User: The target is a tyrosine-type recombinase/integrase from Enterobacteriaceae, and the binder is a 67-residue minibinder.

Target sequence: MAKTSAVTPEQAKQIEAVLRQRSEVAADARKLNLQLALRISDLLSVRYDDVQGKFLRLKEGKTGKQRELVLNTEALKLLKRRRKQNPEDIFVFQSKSNRVKGQEPKPVSRVFVAQAIKEASLGIVEPGISVATHSARKTRARALLKAGTPIEVISRMLNHSSPAVTMTYLDITQDEVNQTYQMVI

Starting binder: QQQYEDEDDRFDRLLRRLRRRLRRQFGNSAIAALYDDDDILEDELESMRAARGGNYDEDDMFRLLQQ

The two are predicted to dock like this:
């Protein structure tokens, strides 16, 4: 299996609790991404200056596309808490490692966050299930799908070029397709 | 901390190289379009990196992506 997996709400809570004890910044990054479903490189590059009111404005590094996201109550609460705790930071998820002291600010590493998430998931997800940064992005997207959001809207949220990419990314199964036939009109 | 920052750079370089190779091989096909958004390729690379403990190179990963 060459793909990371979405997790259940119960698994997400358990993973967050373990992850937070190991790294507050990684736990906060994952927690925010359960709300925003950004690519991890874009999430980690978010500056406090990118936030105006309830809006987050950014340029995706991979596509060059401009994005404006509406921040829900949970996202705003997290951003306010981190700003209060880190009043001089430039990046929301700024690295505090000894290597960056006295240098230009930079966010925490994607590989660090991915490794921290993987380690926090051990014993919570089944052996052989891969959980990393894309799992949060998939978890939000699949939750929206289950709640009835059309795949086309989810595809735009993920900033995919087509719904076909989104269906592949989320691993939409034949069982899920077959379930649509249960509805009698 | 140092190993994560160095590995982050290596991951980015590998991702760019694999994307270019897939474009070259598949051109403007539907397969190339799937990998152009990066989510699918990045997800697969992230998962393979986790399974291999960070021990990977471009040729190995390209071969595995085609299986």
């Amino acid at each position: 299996m060459a793909k990371t997996s979405a997790v259940t709400p119960e698994q997400a809570k358990q993973i967050e609790a373990v992850l937070r004890q190991r790294s507050e910044v990684a736990a906060d990054a994952r927690k925010l991404n359960l709300q925003l479903a950004l690519r991890i490189s874009d999430l980690l590059s978010v500056r406090y200056d990118d936030v105006q009111g309830k809006f987050l404005r950014l340029k995706e590094g991979k596509t060059g596309k401009q994005r404006e996201l509406v921040l829900n109550t949970e996202a705003l609460k997290l951003l306010k808490r981190r700003r209060k705790q880190n009043p001089e930071d430039i990046f929301v998820f700024q690295s505090k490692s000894n290597r960056v002291k006295g240098q230009e600010p930079k966010p925490v590493s994607r590989v660090f966050v991915a490794q921290a998430i993987k380690e926090a998931s051990l014993g919570i997800v089944e052996p052989g299930i891969s959980v990393a940064t894309h799992s949060a992005r998939k978890t939000r997207a699949r939750a929206l799908l289950k709640a009835g959001t059309p795949i086309e809207v989810i595809s735009r949220m993920l900033n995919h070029s087509s719904p076909a990419v989104t269906m592949t990314y989320l691993d939409i199964t034949q069982d899920e397709v077959n379930q649509t036939y249960q509805m009698v009109i | 901390q140092q190993q994560y920052e160095d590995e982050d750079d290596r991951f980015d370089r590998l991702l760019r190289r694999l994307r270019r190779r897939l474009r070259r091989q598949f051109g403007n096909s539907a397969i190339a379009a799937l990998y152009d958004d990066d989510d699918i390729l990045e997800d697969e690379l992230e998962s393979m990196r986790a399974a291999r403990g960070g021990n990977y190179d471009e040729d190995d990963m390209f071969r595995l992506l085609q299986q």

Where does the binder sit?

Reply: It lies across target helices and loops rich in arginine and lysine. Its first helix meets the target around S109 to F112, while its second runs past target R39, H134, K138, Y169 and the N-terminus. All structures and binding effects here come from a model, with nothing measured at the bench.

User: Each variant builds on the best design so far and is compared with it. What do E to D at binder position 5 and D to T at 39 do?

Reply: They are predicted to weaken binding. Binder D5 gains a salt bridge to target K106, but T39 gives up salt bridges to target R39 and R137 and a hydrogen bond to H160. Losing that charge is the likelier cause, though the substitutions are not separated.

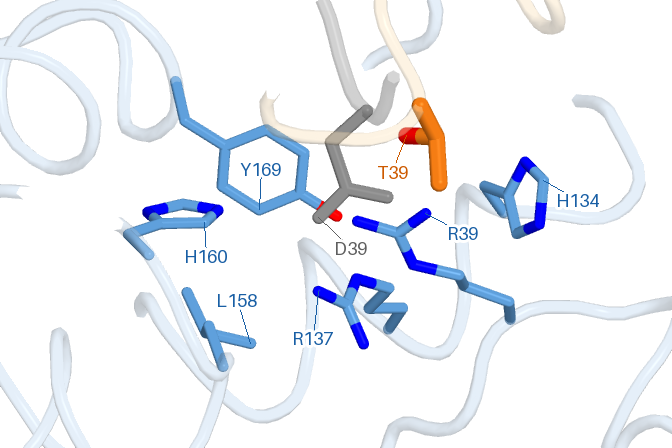
D to T at binder position 39 near target R39, R137 and H160, with the old side chain gray, the new one orange and target residues blue. The close-ups each come from a single predicted structure, whose polar contacts are dashed; the discussion ignores those that don't recur across predictions.

User: And A to V at position 50?

Reply: Predicted affinity increases, making this the best design so far. Valine keeps the packing and backbone hydrogen bond with target K118 and also reaches A114. Its extra methyl groups probably fill space that alanine leaves open.

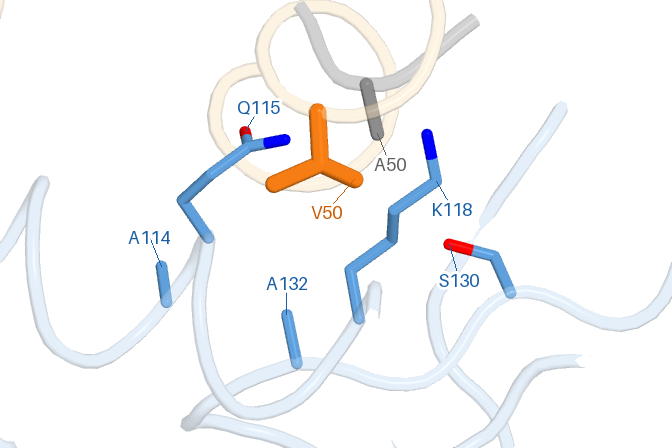
A to V at position 50, beside target A114 and K118.

User: What about F to D at position 11 with D to L at 37?

Reply: This variant is far less likely to bind, by the model. Binder F11 had rested against target R110, while D37 had paired with target R39 and hydrogen-bonded to the S161 backbone. The variant cannot be placed reliably, so there are no new contacts to explain the drop.

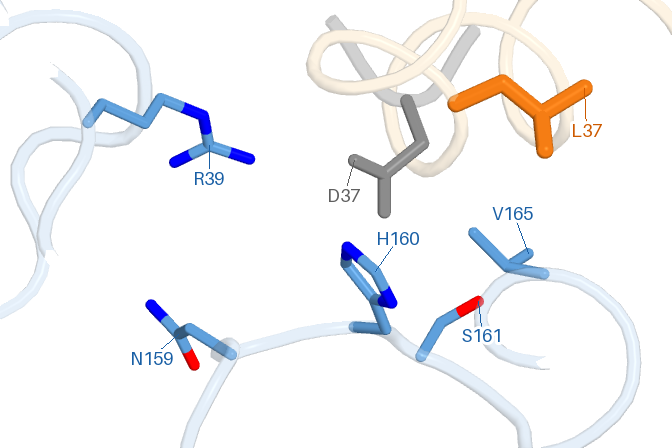
D to L at position 37, with target R39, H160 and S161.

User: S to Q at position 47?

Reply: Predicted affinity decreases. Glutamine keeps serine's hydrogen bond to target S130, adds one to T4 and spreads over the target's N-terminus. Elsewhere, binder D38 loses its salt bridge to target K62, so fitting the longer side chain may carry a cost.

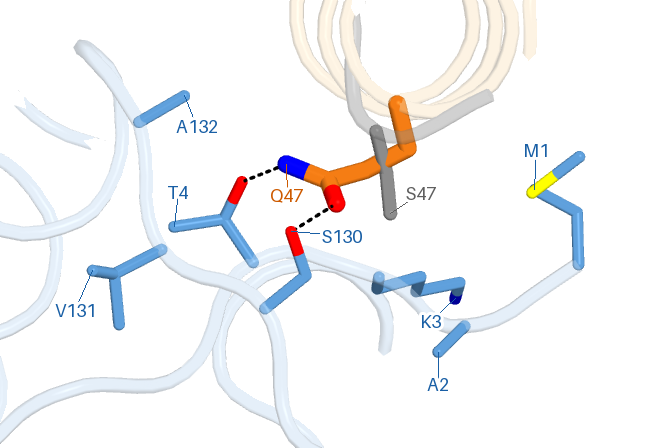
S to Q at position 47, near target K3, T4 and S130.

User: D to Y at position 37 with I to V at 40?

Reply: Predicted binding is about the same, and neither is kept. Binder Y37 trades polar links to target R39 and S161 for packing against T168, and V40 no longer reaches target V165. Binder D38 picks up the salt bridge to target R39, which may compensate.

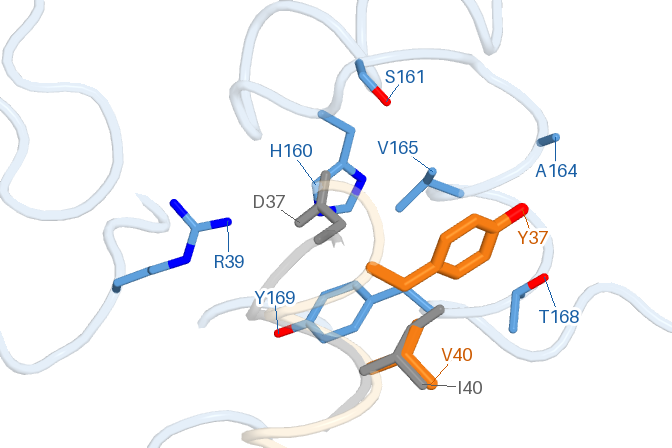
D to Y at position 37 and I to V at 40, by target V165, T168 and Y169.

User: How about E to F at position 5 and E to R at 44?

Reply: The pair is predicted to strengthen binding, and both carry forward. Binder position 5 exchanges a salt bridge with target K106 for ring packing against R99, V100, K106 and S109. Position 44, previously against target M1, now only grazes the N-terminus. The broader packing suggests phenylalanine matters more, but no variant isolates it.

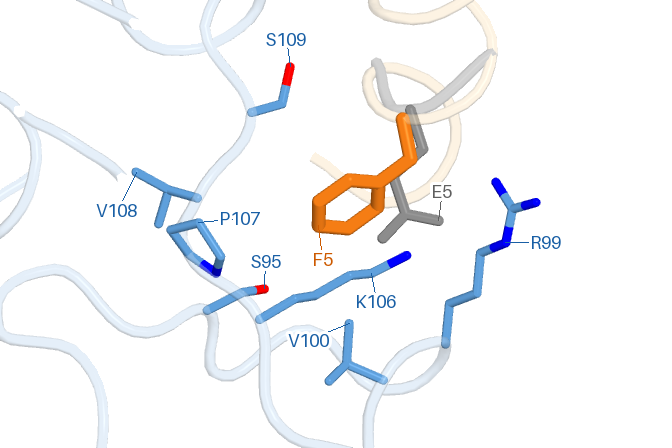
E to F at position 5, among target R99, V100, K106 and S109.

User: E to Y at position 7 with D to I at 43?

Reply: Predicted affinity decreases sharply, and no trustworthy arrangement of the complex emerges. Binder E7 had leaned on target V111, while D43 had hydrogen-bonded to target T4 and paired with K138. Isoleucine can make neither polar interaction, a plausible cause, although the tyrosine may contribute.

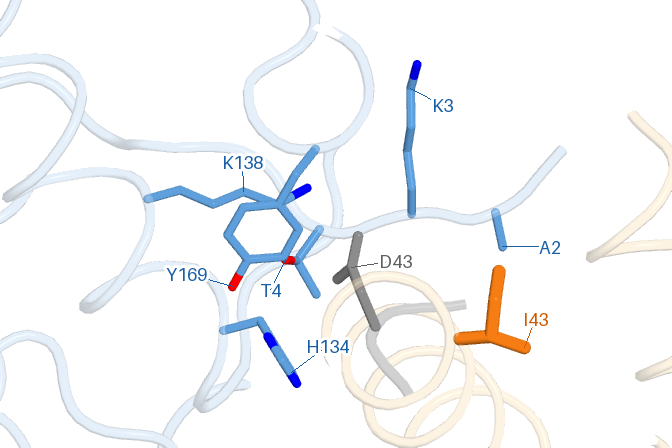
D to I at position 43, overlaid on the earlier design's pose, near target T4, H134 and K138.

User: L to Y at position 34 and I to F at 40?

Reply: By the model, this variant is less likely to bind. Binder Y34 touches target V165 just as leucine does. At position 40, phenylalanine keeps target T168 but loses V165 and Y169, suggesting that a flat ring fits less well than a branched side chain.

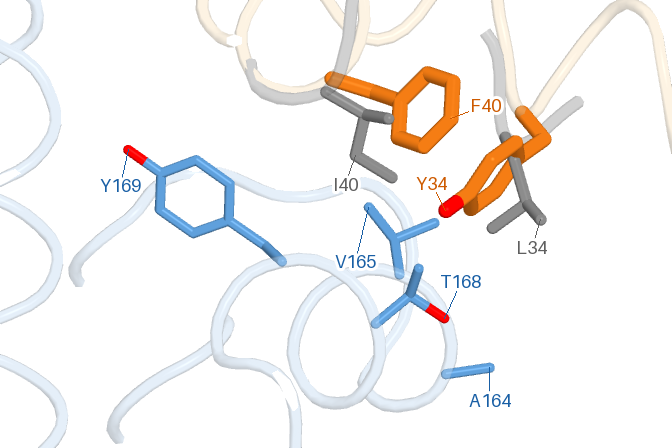
L to Y at position 34 and I to F at 40, with target V165, T168 and Y169.

User: What does Q to D at position 3 do?

Reply: Predicted affinity hardly moves, so glutamine stays. It has no stable target contact, whereas aspartate hydrogen-bonds to target S97 and forms a salt bridge with R99. Such bonds at an interface's edge may gain little over contact with water.

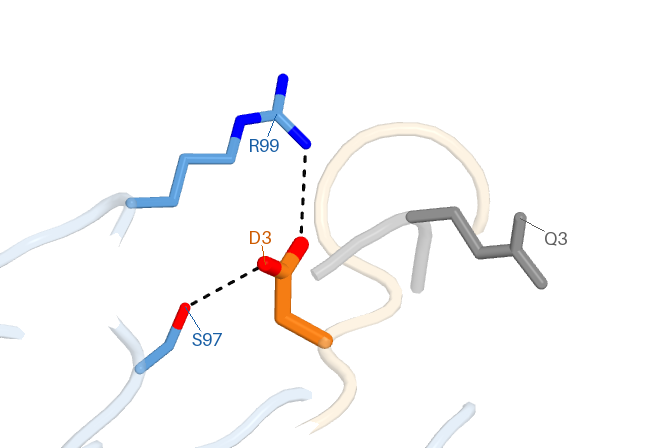
Q to D at position 3, with the old binder overlaid on the new pose, beside target S97 and R99.

User: E to K at position 7 with E to F at 42?

Reply: These are predicted to weaken binding greatly. Binder position 7 lets go of target V111. At 42, packing against target R110, V111 and T133 replaces the salt bridge to R110 and hydrogen bond to H134, and the binder shifts. Both substitutions make it less negative, which probably suits this basic surface poorly.

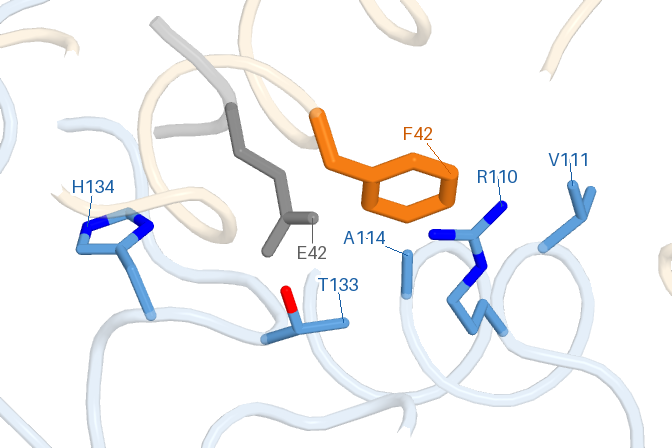
E to F at position 42, near target R110, V111, T133 and H134.

User: D to S at position 43 and L to M at 65?

Reply: There is a large decrease in predicted affinity. Serine makes only a hydrogen bond to target K138, where aspartate has a salt bridge, and loses both hydrogen bonds to T4. Binder position 65 has little target contact either way, so position 43 is the likelier cause.

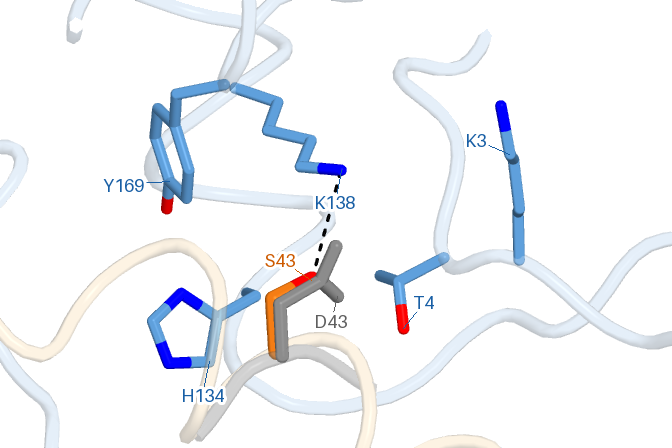
D to S at position 43, with target T4, H134 and K138.

User: And E to Y at position 42 with R to L at 49?

Reply: Binding is predicted to weaken. Tyrosine hydrogen-bonds to target R110 and lies against H134, but loses glutamate's salt bridge to the former and hydrogen bond to the latter. Leucine drops arginine's contacts with target V111 and Q115. Either substitution could be responsible.

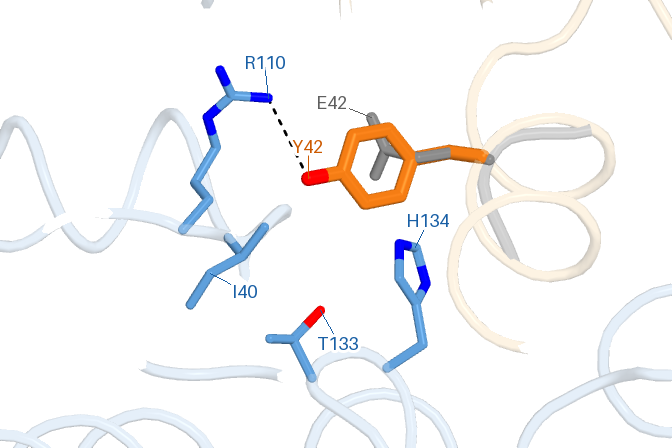
E to Y at position 42, beside the target's I40, R110 and H134.

User: What about S to Q at position 47, now that the binder has F5 and R44?

Reply: Again, predicted affinity decreases. Glutamine bonds to target T4 in place of serine's hydrogen bonds to K3 and S130, and binder D43 loses its bond to the target T4 backbone. Both results suggest a small side chain fits best here.

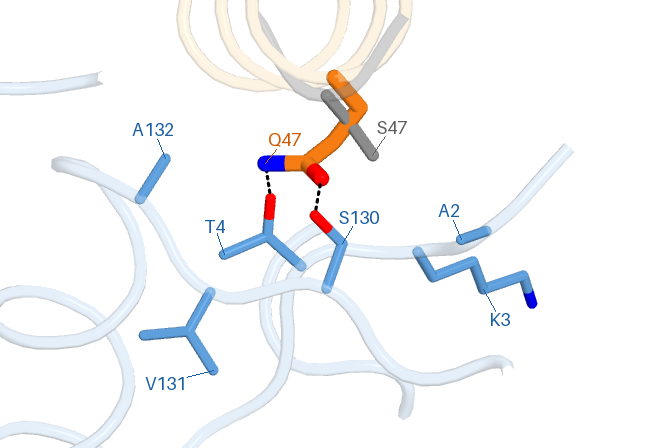
S to Q at position 47, by target K3, T4 and S130.

User: E to D at position 42?

Reply: Predicted binding is essentially unchanged, so the best design so far stands. The shorter acid keeps the salt bridge to target R110 and the hydrogen bond to H134, apparently doing the same job.

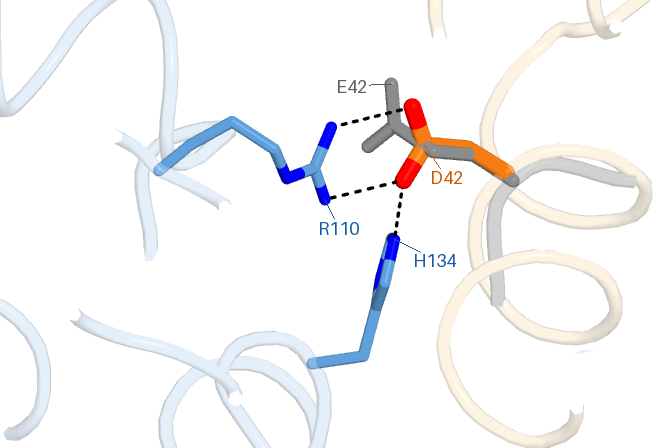
E to D at position 42, with target R110 and H134.

User: A to E at position 51?

Reply: The variant is about as likely to bind, by the model, and is not kept. Alanine only brushes target K118, while glutamate pairs with it and hydrogen-bonds to S130. However, binder V50 loses its backbone hydrogen bond to that lysine, perhaps cancelling the gain.

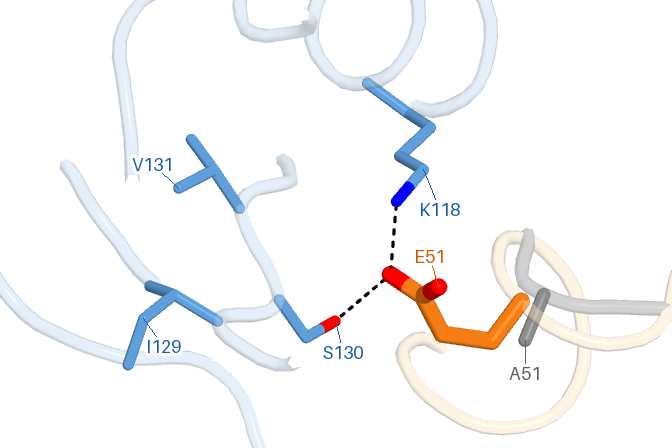
A to E at position 51, near target K118 and S130.

User: D to N at position 37 with E to D at 42?

Reply: Together they are predicted to strengthen binding, and both join the best design so far. Binder N37 nearly leaves the interface, giving up salt bridges to target R39 and K62. Position 42 switches its salt bridge from target R110 to R39 while holding H134, and binder D38 also pairs with target R39. Since D42 alone is neutral, the gain seems to need N37, perhaps because it frees that arginine for other acids.

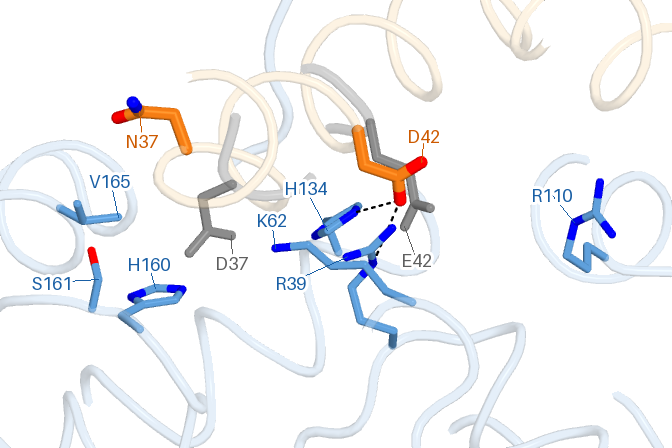
D to N at position 37 and E to D at 42, among target R39, K62, R110 and H134.

User: D to E at position 43 with R to F at 49?

Reply: Predicted affinity decreases. Glutamate keeps the salt bridge to target K138 and the bond to the T4 backbone, but loses the one to its side chain. Phenylalanine rests on target V111, as arginine does. Binder D8 and D12 also lose contacts with target R110, which may contribute.

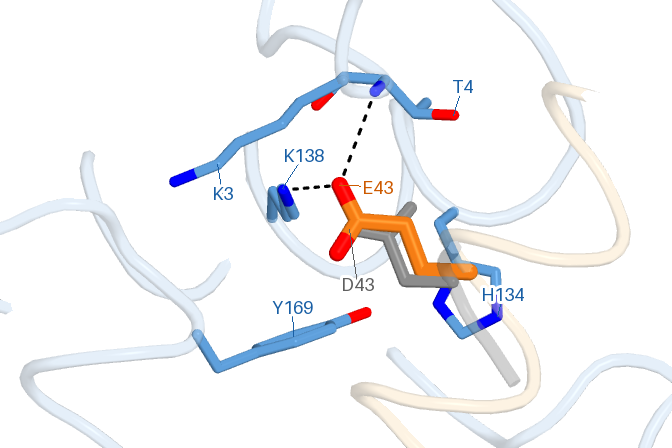
D to E at position 43, beside target T4, H134 and K138.

User: And D to E at position 43 with L to T at 64?

Reply: This variant is also less likely to bind, by the model. Glutamate retains the salt bridge to target K138 and both bonds to T4, and binder position 64 scarcely meets the target, so local contacts explain little. Binder D8 and D12 again lose contacts with target R110, suggesting that the longer acid, common to both variants, disturbs the first helix's fit.

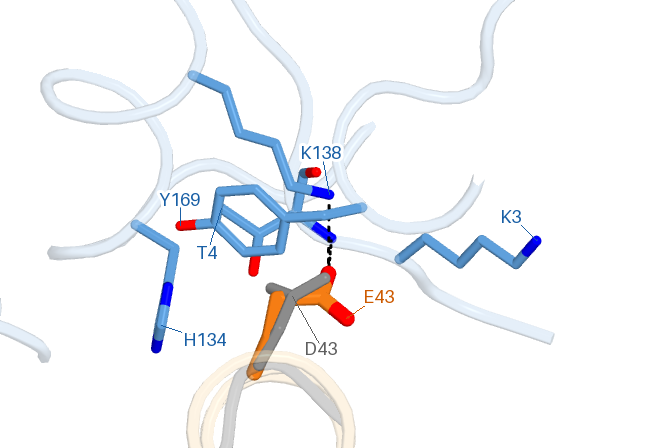
D to E at position 43, with target T4, K138 and Y169.

User: Which design is best overall?

Reply: It combines E to F at position 5, D to N at 37, E to D at 42, E to R at 44 and A to V at 50. Its predicted binding is far stronger than the starting binder's, and its interface is modelled with confidence.

Final binder: QQQYFDEDDRFDRLLRRLRRRLRRQFGNSAIAALYDNDDILDDRLESMRVARGGNYDEDDMFRLLQQ

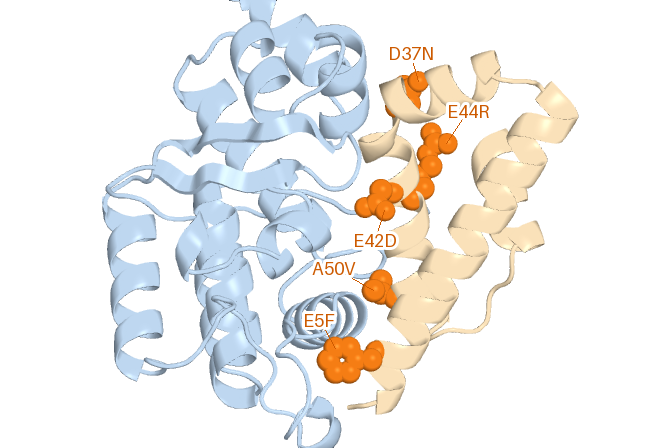
The whole final complex, with the target pale blue, the binder pale orange and side chains that differ from the start as orange spheres.

User: What does this target want from a binder?

Reply: The predictions favor an acidic face on the second helix: binder D39 against target R39 and R137, an acid at 42 beside target H134, and aspartate specifically at 43 for target T4 and K138. Binder D8 and E46 hydrogen-bond to the target backbone, though no variant tests them.

Around this polar core, they favor fitted nonpolar side chains: phenylalanine at binder position 5 near target V100 and K106, valine at 50 against target A114, and a branched aliphatic residue at 40. Position 47 does better as serine than glutamine, and 37 need not be charged.

They disfavor replacing the central acids with uncharged residues, lengthening 43, or placing rings at 40 and 42, although these lessons come from paired substitutions. Extra salt bridges at binder positions 3 and 51 bring no clear predicted gain.